# Exploring a minibinder against a YtkA-like domain

The surface covered by this 82-residue minibinder, on a YtkA-like domain-containing protein, comprised the target's N-terminal strand, parts of other strands and nearby loops. It offered backbone hydrogen bonds, nonpolar side chains and charges of both signs.

Target sequence: MVAYAQERAEGMYMLRSEGELEWTEPSDENCHLEISVSDAGDKRFVPYLHVEATLVAEDGQAIGPFEVPFLWHPGLHHYGRNVEVPGDGRYTLRVRIAPPAFMRHDKANGRRYAETVEVEFEDVRIKTGRE

Starting binder: MRENIPGFKLFPVFQDDPNEAYLFINLYTGQQFLALINDEVVEIYRLSPSGDELVARAPKEDAEEAIREVARRYSSSEEDLR

Co-folded model of the target and the binder:
């Protein structure tokens, strides 16, 4: 199950070194893009994925492909980042998820996620800015 | 969906068909819900690894209100239910 969310660009804590967190504000980024990936059968978060996204503006300008890294919240495990887009409007969002390289522990569950997943969301409304 | 739902994050879900689906997740508890919207109704499920529970059903025209009502119903933590 692949889903997205869009918000204005957000600040985040970055780990700079052991014990040292730095709050980092967006610079030129004006959009926060989030991708949720879960197993459709058991609804569990799928970790350790390489998630790529491309945003295509109405005029055909493509932003990406760019990596959407893991983004942590205690109530929400997902993939997310800030990006710079040309402005408010309607976009096509393309998401590509490579088959993960992680080891799969047992025969009952070990065959999952062997193929690339590609999805496309039409009419994605983006509102730009900073929070 | 025009406005944020307090205490939840809402995600439009990819569908192979023209039906709409929204995943919404309680940011405090991590509880997940799926709203499935067809031509006639919305059905809202509480998701879990052991199975999905239907927690609301309403006419399609009431889908946004149904989602907000489920979100209000589940907005408090279950950690205090002991």
């Amino acid at each position: 199950m692949v889903a997205y969310a869009q918000e204005r660009a957000e600040g985040m804590y970055m780990l700079r070194s052991e014990g040292e967190l730095e709050w980092t504000e967006p610079s030129d980024e004006n959009c926060h893009l989030e991708i949720s990936v879960s197993d459709a059968g058991d609804k569990r978060f799928v970790p350790y994925l390489h998630v790529e996204a491309t945003l295509v503006a109405e005029d055909g300008q493509a932003i990406g492909p760019f990596e959407v890294p893991f983004l942590w919240h205690p109530g929400l495990h997902h993939y997310g980042r800030n990006v710079e887009v040309p402005g408010d409007g309607r976009y096509t969002l393309r998401v590509r998820i490579a088959p993960p390289a992680f080891m799969r522990h047992d025969k009952a569950n070990g065959r999952r996620y062997a193929e690339t997943v590609e999805v496309e969301f039409e009419d994605v409304r983006i509102k730009t800015g900073r929070e | 969906m025009r406005e944020n739902i307090p205490g939840f994050k809402l995600f439009p879900v990819f569908q192979d068909d023209p039906n709409e689906a929204y995943l919404f997740i309680n940011l405090y508890t991590g509880q997940q819900f799926l709203a499935l919207i067809n031509d006639e109704v919305v059905e809202i499920y509480r998701l879990s690894p052991s199975g999905d529970e239907l927690v609301a059903r309403a006419p399609k025209e009431d889908a946004e209100e149904a989602i907000r009502e489920v979100a209000r119903r589940y907005s408090s933590s279950e950690e205090d239910l002991r």

Initially, binder residues 9 to 14 ran along that N-terminal strand, binder I25 and L27 rested against target L76, and binder Q32, L47, P49 and D52 met the target's K43–R44 loop.

All structures and binding changes described here were computed, not measured in a laboratory. Each variant was built from, and compared with, the best design so far, called the incumbent.

## F11I and G30P

In the model, F11I with G30P made the binder far less sticky toward the target. Binder F11 had spanned target A3, Y4, A5, S36 and L76, while binder G30 only grazed target G75. The variant could not be placed reliably, so its contacts were unknown. Losing the ring or forcing proline into the third strand could each have been responsible.

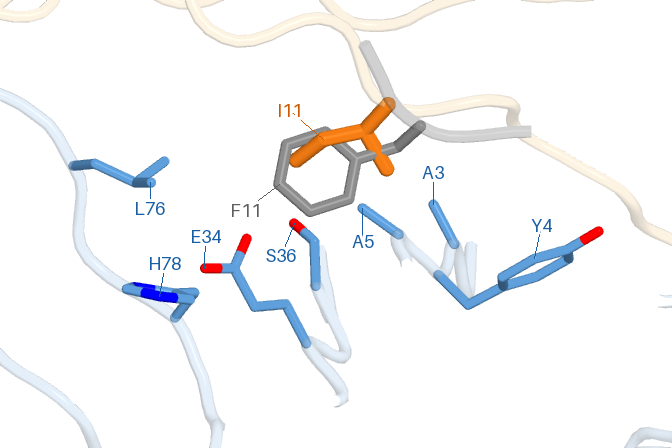
F11I, with the old side chain gray, the new one orange and target residues including A3, Y4 and L76 blue. Dashes in these pictures mark polar contacts in a single prediction; a bond that most other predictions lack is treated as absent in the text.

## S48V

Taken on its own, S48V was predicted to disfavor binding. Serine, in the binder's fourth strand, had brushed target D42 and K43; valine made no lasting contact. A polar group may suit that charged neighborhood better, though such faint contacts explained little.

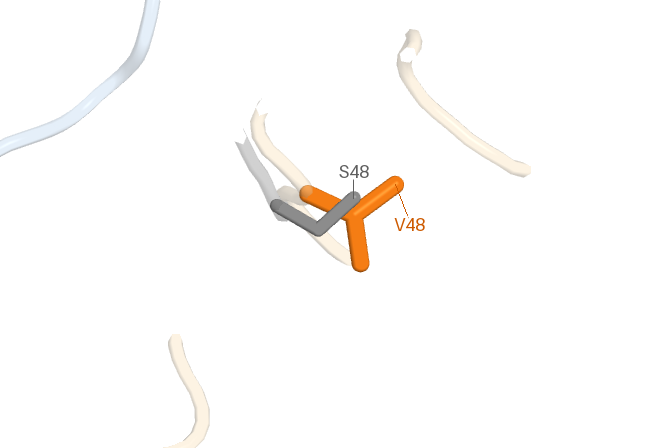
S48V, with no target residue near enough to draw.

## P12E and F14L

The variant with P12E and F14L was modelled to bind better. Binder E12 kept proline's packing and backbone hydrogen bond with target Y4 and added another hydrogen bond to it. Binder L14 still touched target V119 and F121 but lost E120 and the backbone bond to V2. Elsewhere, binder F11 reached target E34 and H78, and binder L27 gained a backbone bond to target G75. Neither replacement could be credited alone, and both were carried forward.

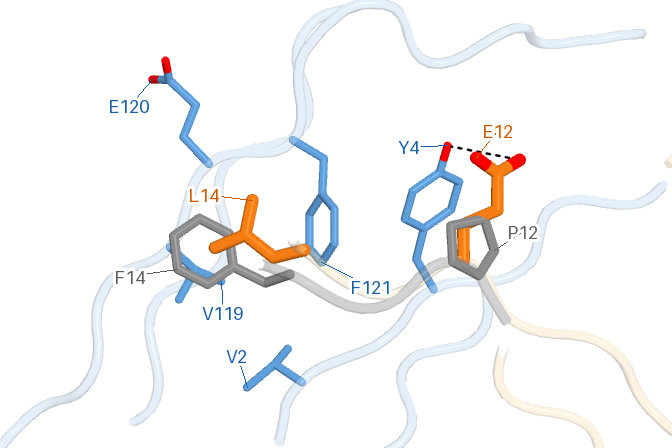
P12E and F14L beside target V2, Y4, V119, E120 and F121.

## L23V and I25P

L23V with I25P appeared to impair predicted binding. These second-strand positions still touched target M1 and L76, respectively, but binder V13 lost target A3 and binder L27 lost target H73. Proline lacks an amide hydrogen and may have distorted the sheet, although its effect was not isolated.

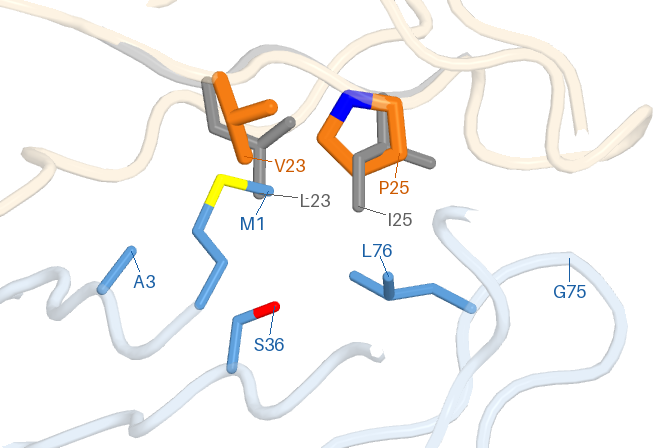
L23V and I25P near target M1, A3, S36, G75 and L76.

## K9R

Computationally, the binder carrying K9R bound comparably to the incumbent. Arginine preserved this first-strand position's salt bridges to target E7 and E34 and its packing against target L76, suggesting that either positive side chain suited the acidic pair. Lysine stayed.

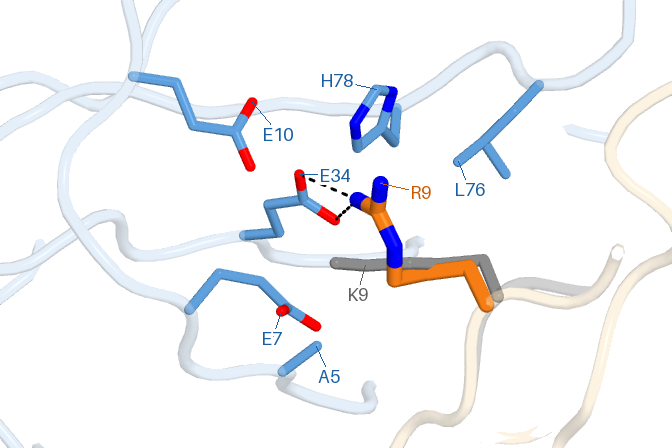
K9R among target residues including E7, E34 and L76.

## K9Y and E12N

K9Y with E12N left the modelled binder about as sticky as before. Binder Y9 traded salt bridges for hydrogen bonds to target E7 and E34 and packed more broadly, perhaps compensating for the missing charge. Binder N12 kept the backbone bond to target Y4, while binder L14 lost target V119 and F121. Neither replacement was kept.

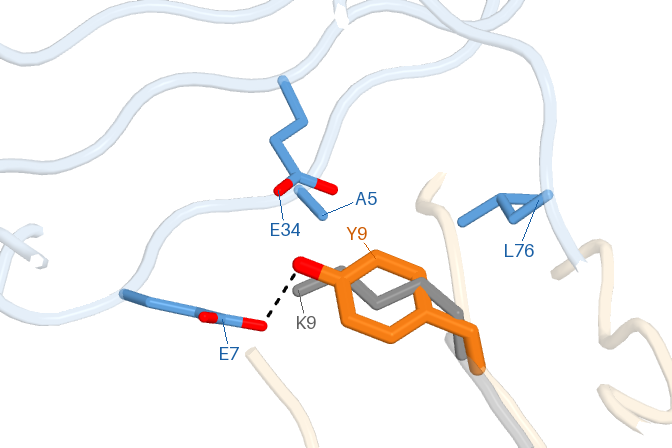
K9Y beside target A5, E7, E34 and L76.

## L14P and D52A

Taken together, L14P and D52A were predicted to disfavor binding. Proline in the binder's loop retained target F121 but lost V119, and alanine in its fifth strand removed the salt bridge to target K43. Binder V13 and L23 also lost contacts. Either replacement could have carried the cost.

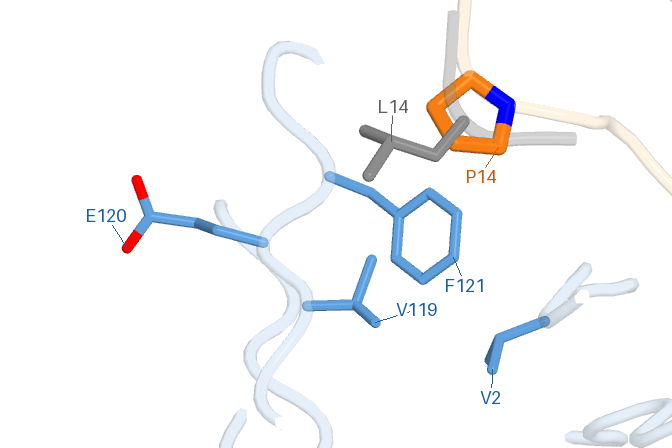
L14P beside target V2, V119, E120 and F121.

## L47D and D52E

For the L47D and D52E variant, the prediction was weaker binding. Binder D47 still touched target K43, and binder E52 preserved the salt bridge, but binder L27 lost its backbone bond to target G75. Leucine may have suited the lysine's hydrocarbon stem better than a second acid did.

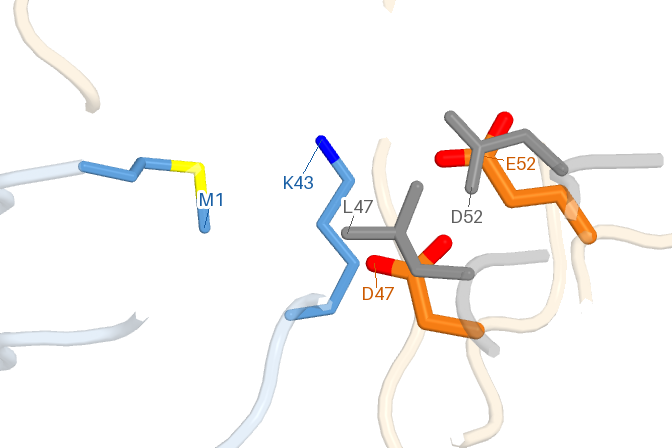
L47D and D52E near target M1 and K43.

## E12S

E12S appeared to improve predicted binding. Serine kept the packing and backbone bond with target Y4 but gave up glutamate's extra hydrogen bond. Binder V13 lost target A3, and binder L14 lost target V119 and F121, so the contacts did not explain the gain. This variant became the incumbent.

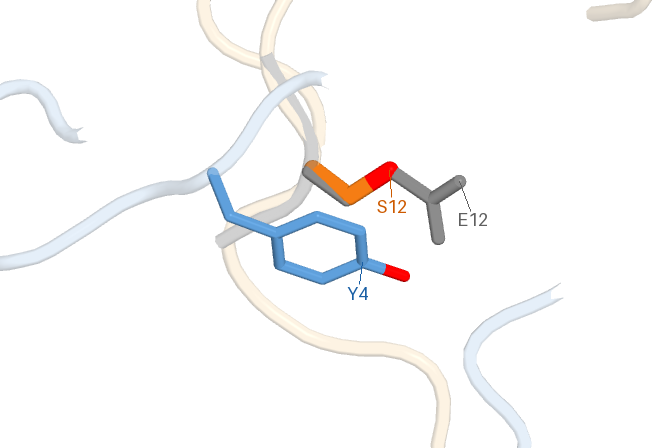
E12S beside target Y4.

## S12A, N26S and S48P

Computationally, the binder carrying S12A, N26S and S48P bound far less favorably than the incumbent. Binder A12 held target Y4 as before, and binder S26 still skimmed target G75. Binder P48 made no lasting contact, and binder Q32 and P49 let go of target K43 and R44. Proline may have bent the fourth strand, but the three effects could not be separated.

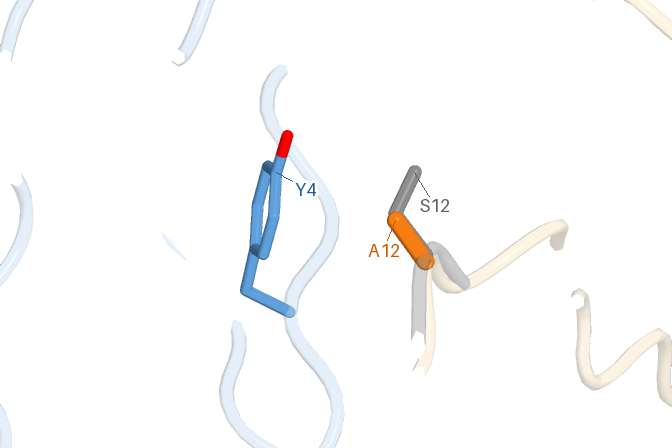
S12A beside target Y4.

## L27M and L47F

L27M with L47F rendered the modelled binder less sticky. Methionine in the binder's loop made backbone hydrogen bonds to target H73 and G75 but lost leucine's packing against H73 and L76. Binder F47 still met target K43, while binder P49 lost target R44. Leucine's shape may have fitted better at either site.

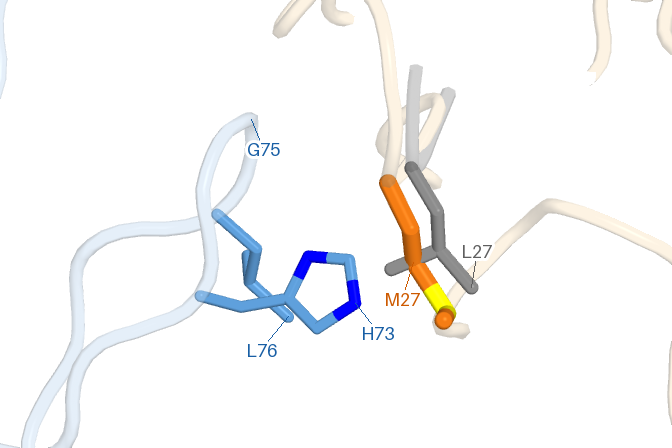
L27M beside target H73, G75 and L76.

## F11K

By itself, F11K was computed to disfavor binding. Lysine still lay along target A3, Y4 and A5 and formed hydrogen bonds to target S36 and H78, but lost the ring's contacts with target E34 and L76. New polar bonds apparently could not replace a broad aromatic face.

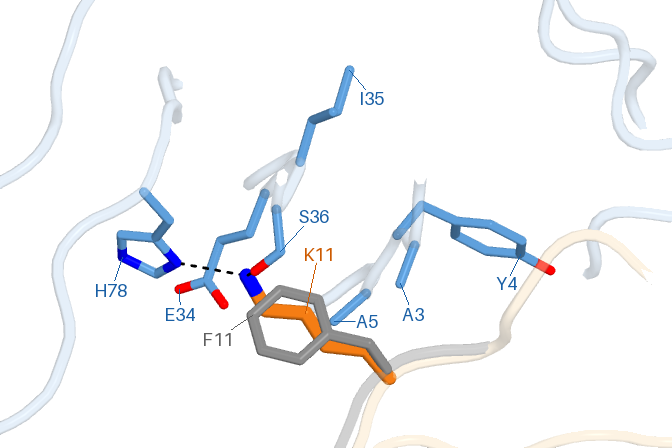
F11K among target residues including Y4, S36 and H78.

## K9V, L23A and L27E

The variant with K9V, L23A and L27E was expected to bind far worse. Binder V9 lost the salt bridges to target E7 and E34, binder A23 only grazed target M1, and binder F11 lost target L76. Binder E27 added backbone bonds but placed a charge against that same leucine. Both lost pairing and mismatched polarity were plausible causes.

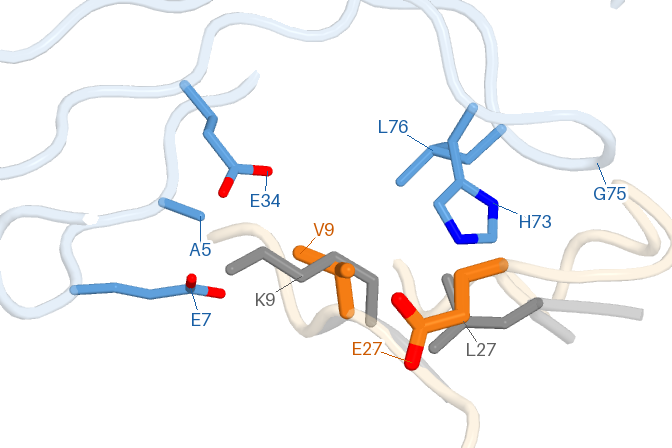
K9V and L27E near target residues including E7, E34, H73 and L76.

## N4G, L14F and V41E

N4G, L14F and V41E together appeared to improve modelled binding. Binder L14 had no stable contact in the incumbent, whereas the restored phenylalanine lay against target V119, E120 and F121 and regained the backbone bond to target V2. Binder V13 recovered target A3. Binder positions 4 and 41 made no lasting target contact before or after, so the ring was the most visible explanation, though not an isolated one. All three were carried forward.

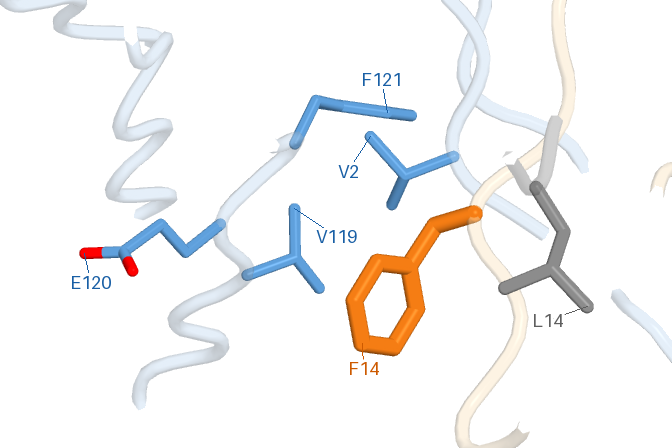
L14F, with the old binder laid onto the new pose, beside target V2, V119, E120 and F121.

## F14A

In the calculations, the binder carrying F14A bound less favorably than the incumbent. Alanine kept the backbone bond to target V2 and touched V119 and F121, but no longer reached E120. This single replacement suggested that the ring's larger surface mattered.

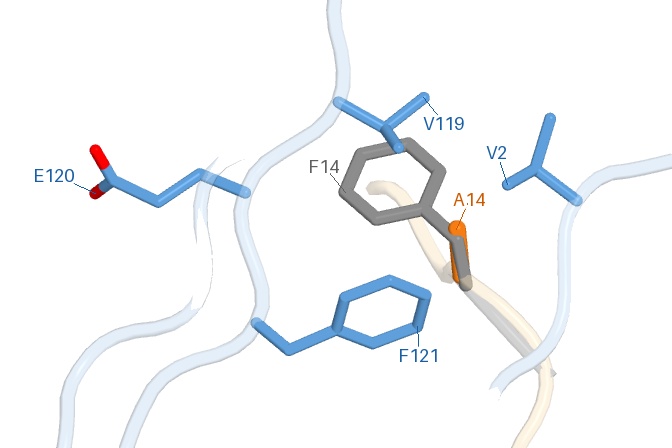
F14A beside target V2, V119, E120 and F121.

## F14V and L47T

F14V with L47T made the binder less sticky in the prediction. Binder V14 kept its backbone bond and added packing against target V2, but also missed target E120. Binder T47 still touched target K43. Both side chains were smaller, so either may have buried too little surface.

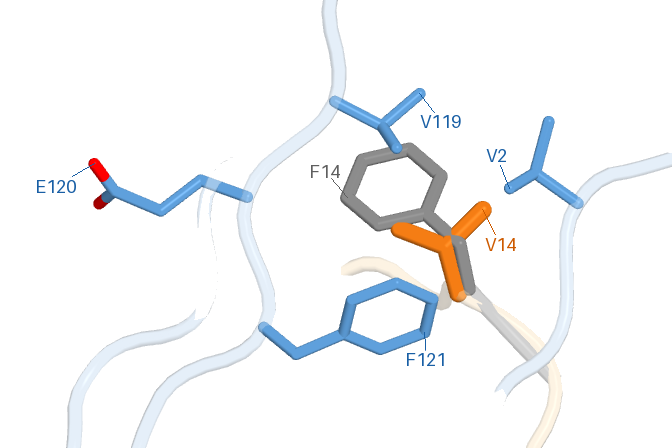
F14V beside target V2, V119, E120 and F121.

## The resulting design and what the target favored

The best design overall came from the N4G, L14F and V41E variant. With F14 restored, it differed from the start by N4G, P12S and V41E. It was predicted to bind far better than the starting binder, with a confidently modelled interface.

Final binder: MREGIPGFKLFSVFQDDPNEAYLFINLYTGQQFLALINDEEVEIYRLSPSGDELVARAPKEDAEEAIREVARRYSSSEEDLR

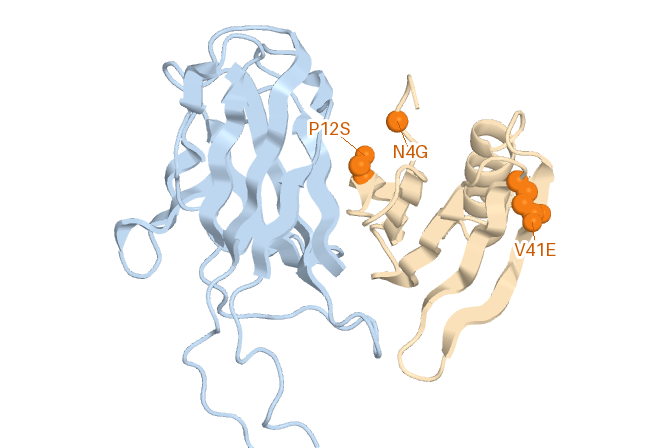
The final complex, with the target pale blue, the binder pale orange and side chains that differ from the start as orange spheres.

The predictions favored a binder that paired its backbone with target V2 and Y4 and presented two phenylalanines: F11 between the target's N-terminal strand and L76, and F14 against target V119 to F121. At binder position 12, serine did better than glutamate. Binder position 9 suited a partner for target E7 and E34, either positively charged or possibly hydrogen-bonding. The favored design also kept binder L27 against target H73 and L76, and binder L47 and the acidic D52 around target K43.

The predictions argued against lysine at binder position 11, alanine at 14 and valine at 48. Less certainly, because these came in combinations, they discouraged new prolines in strands, acids at 27 or 47, and removing the salt bridges without a polar substitute.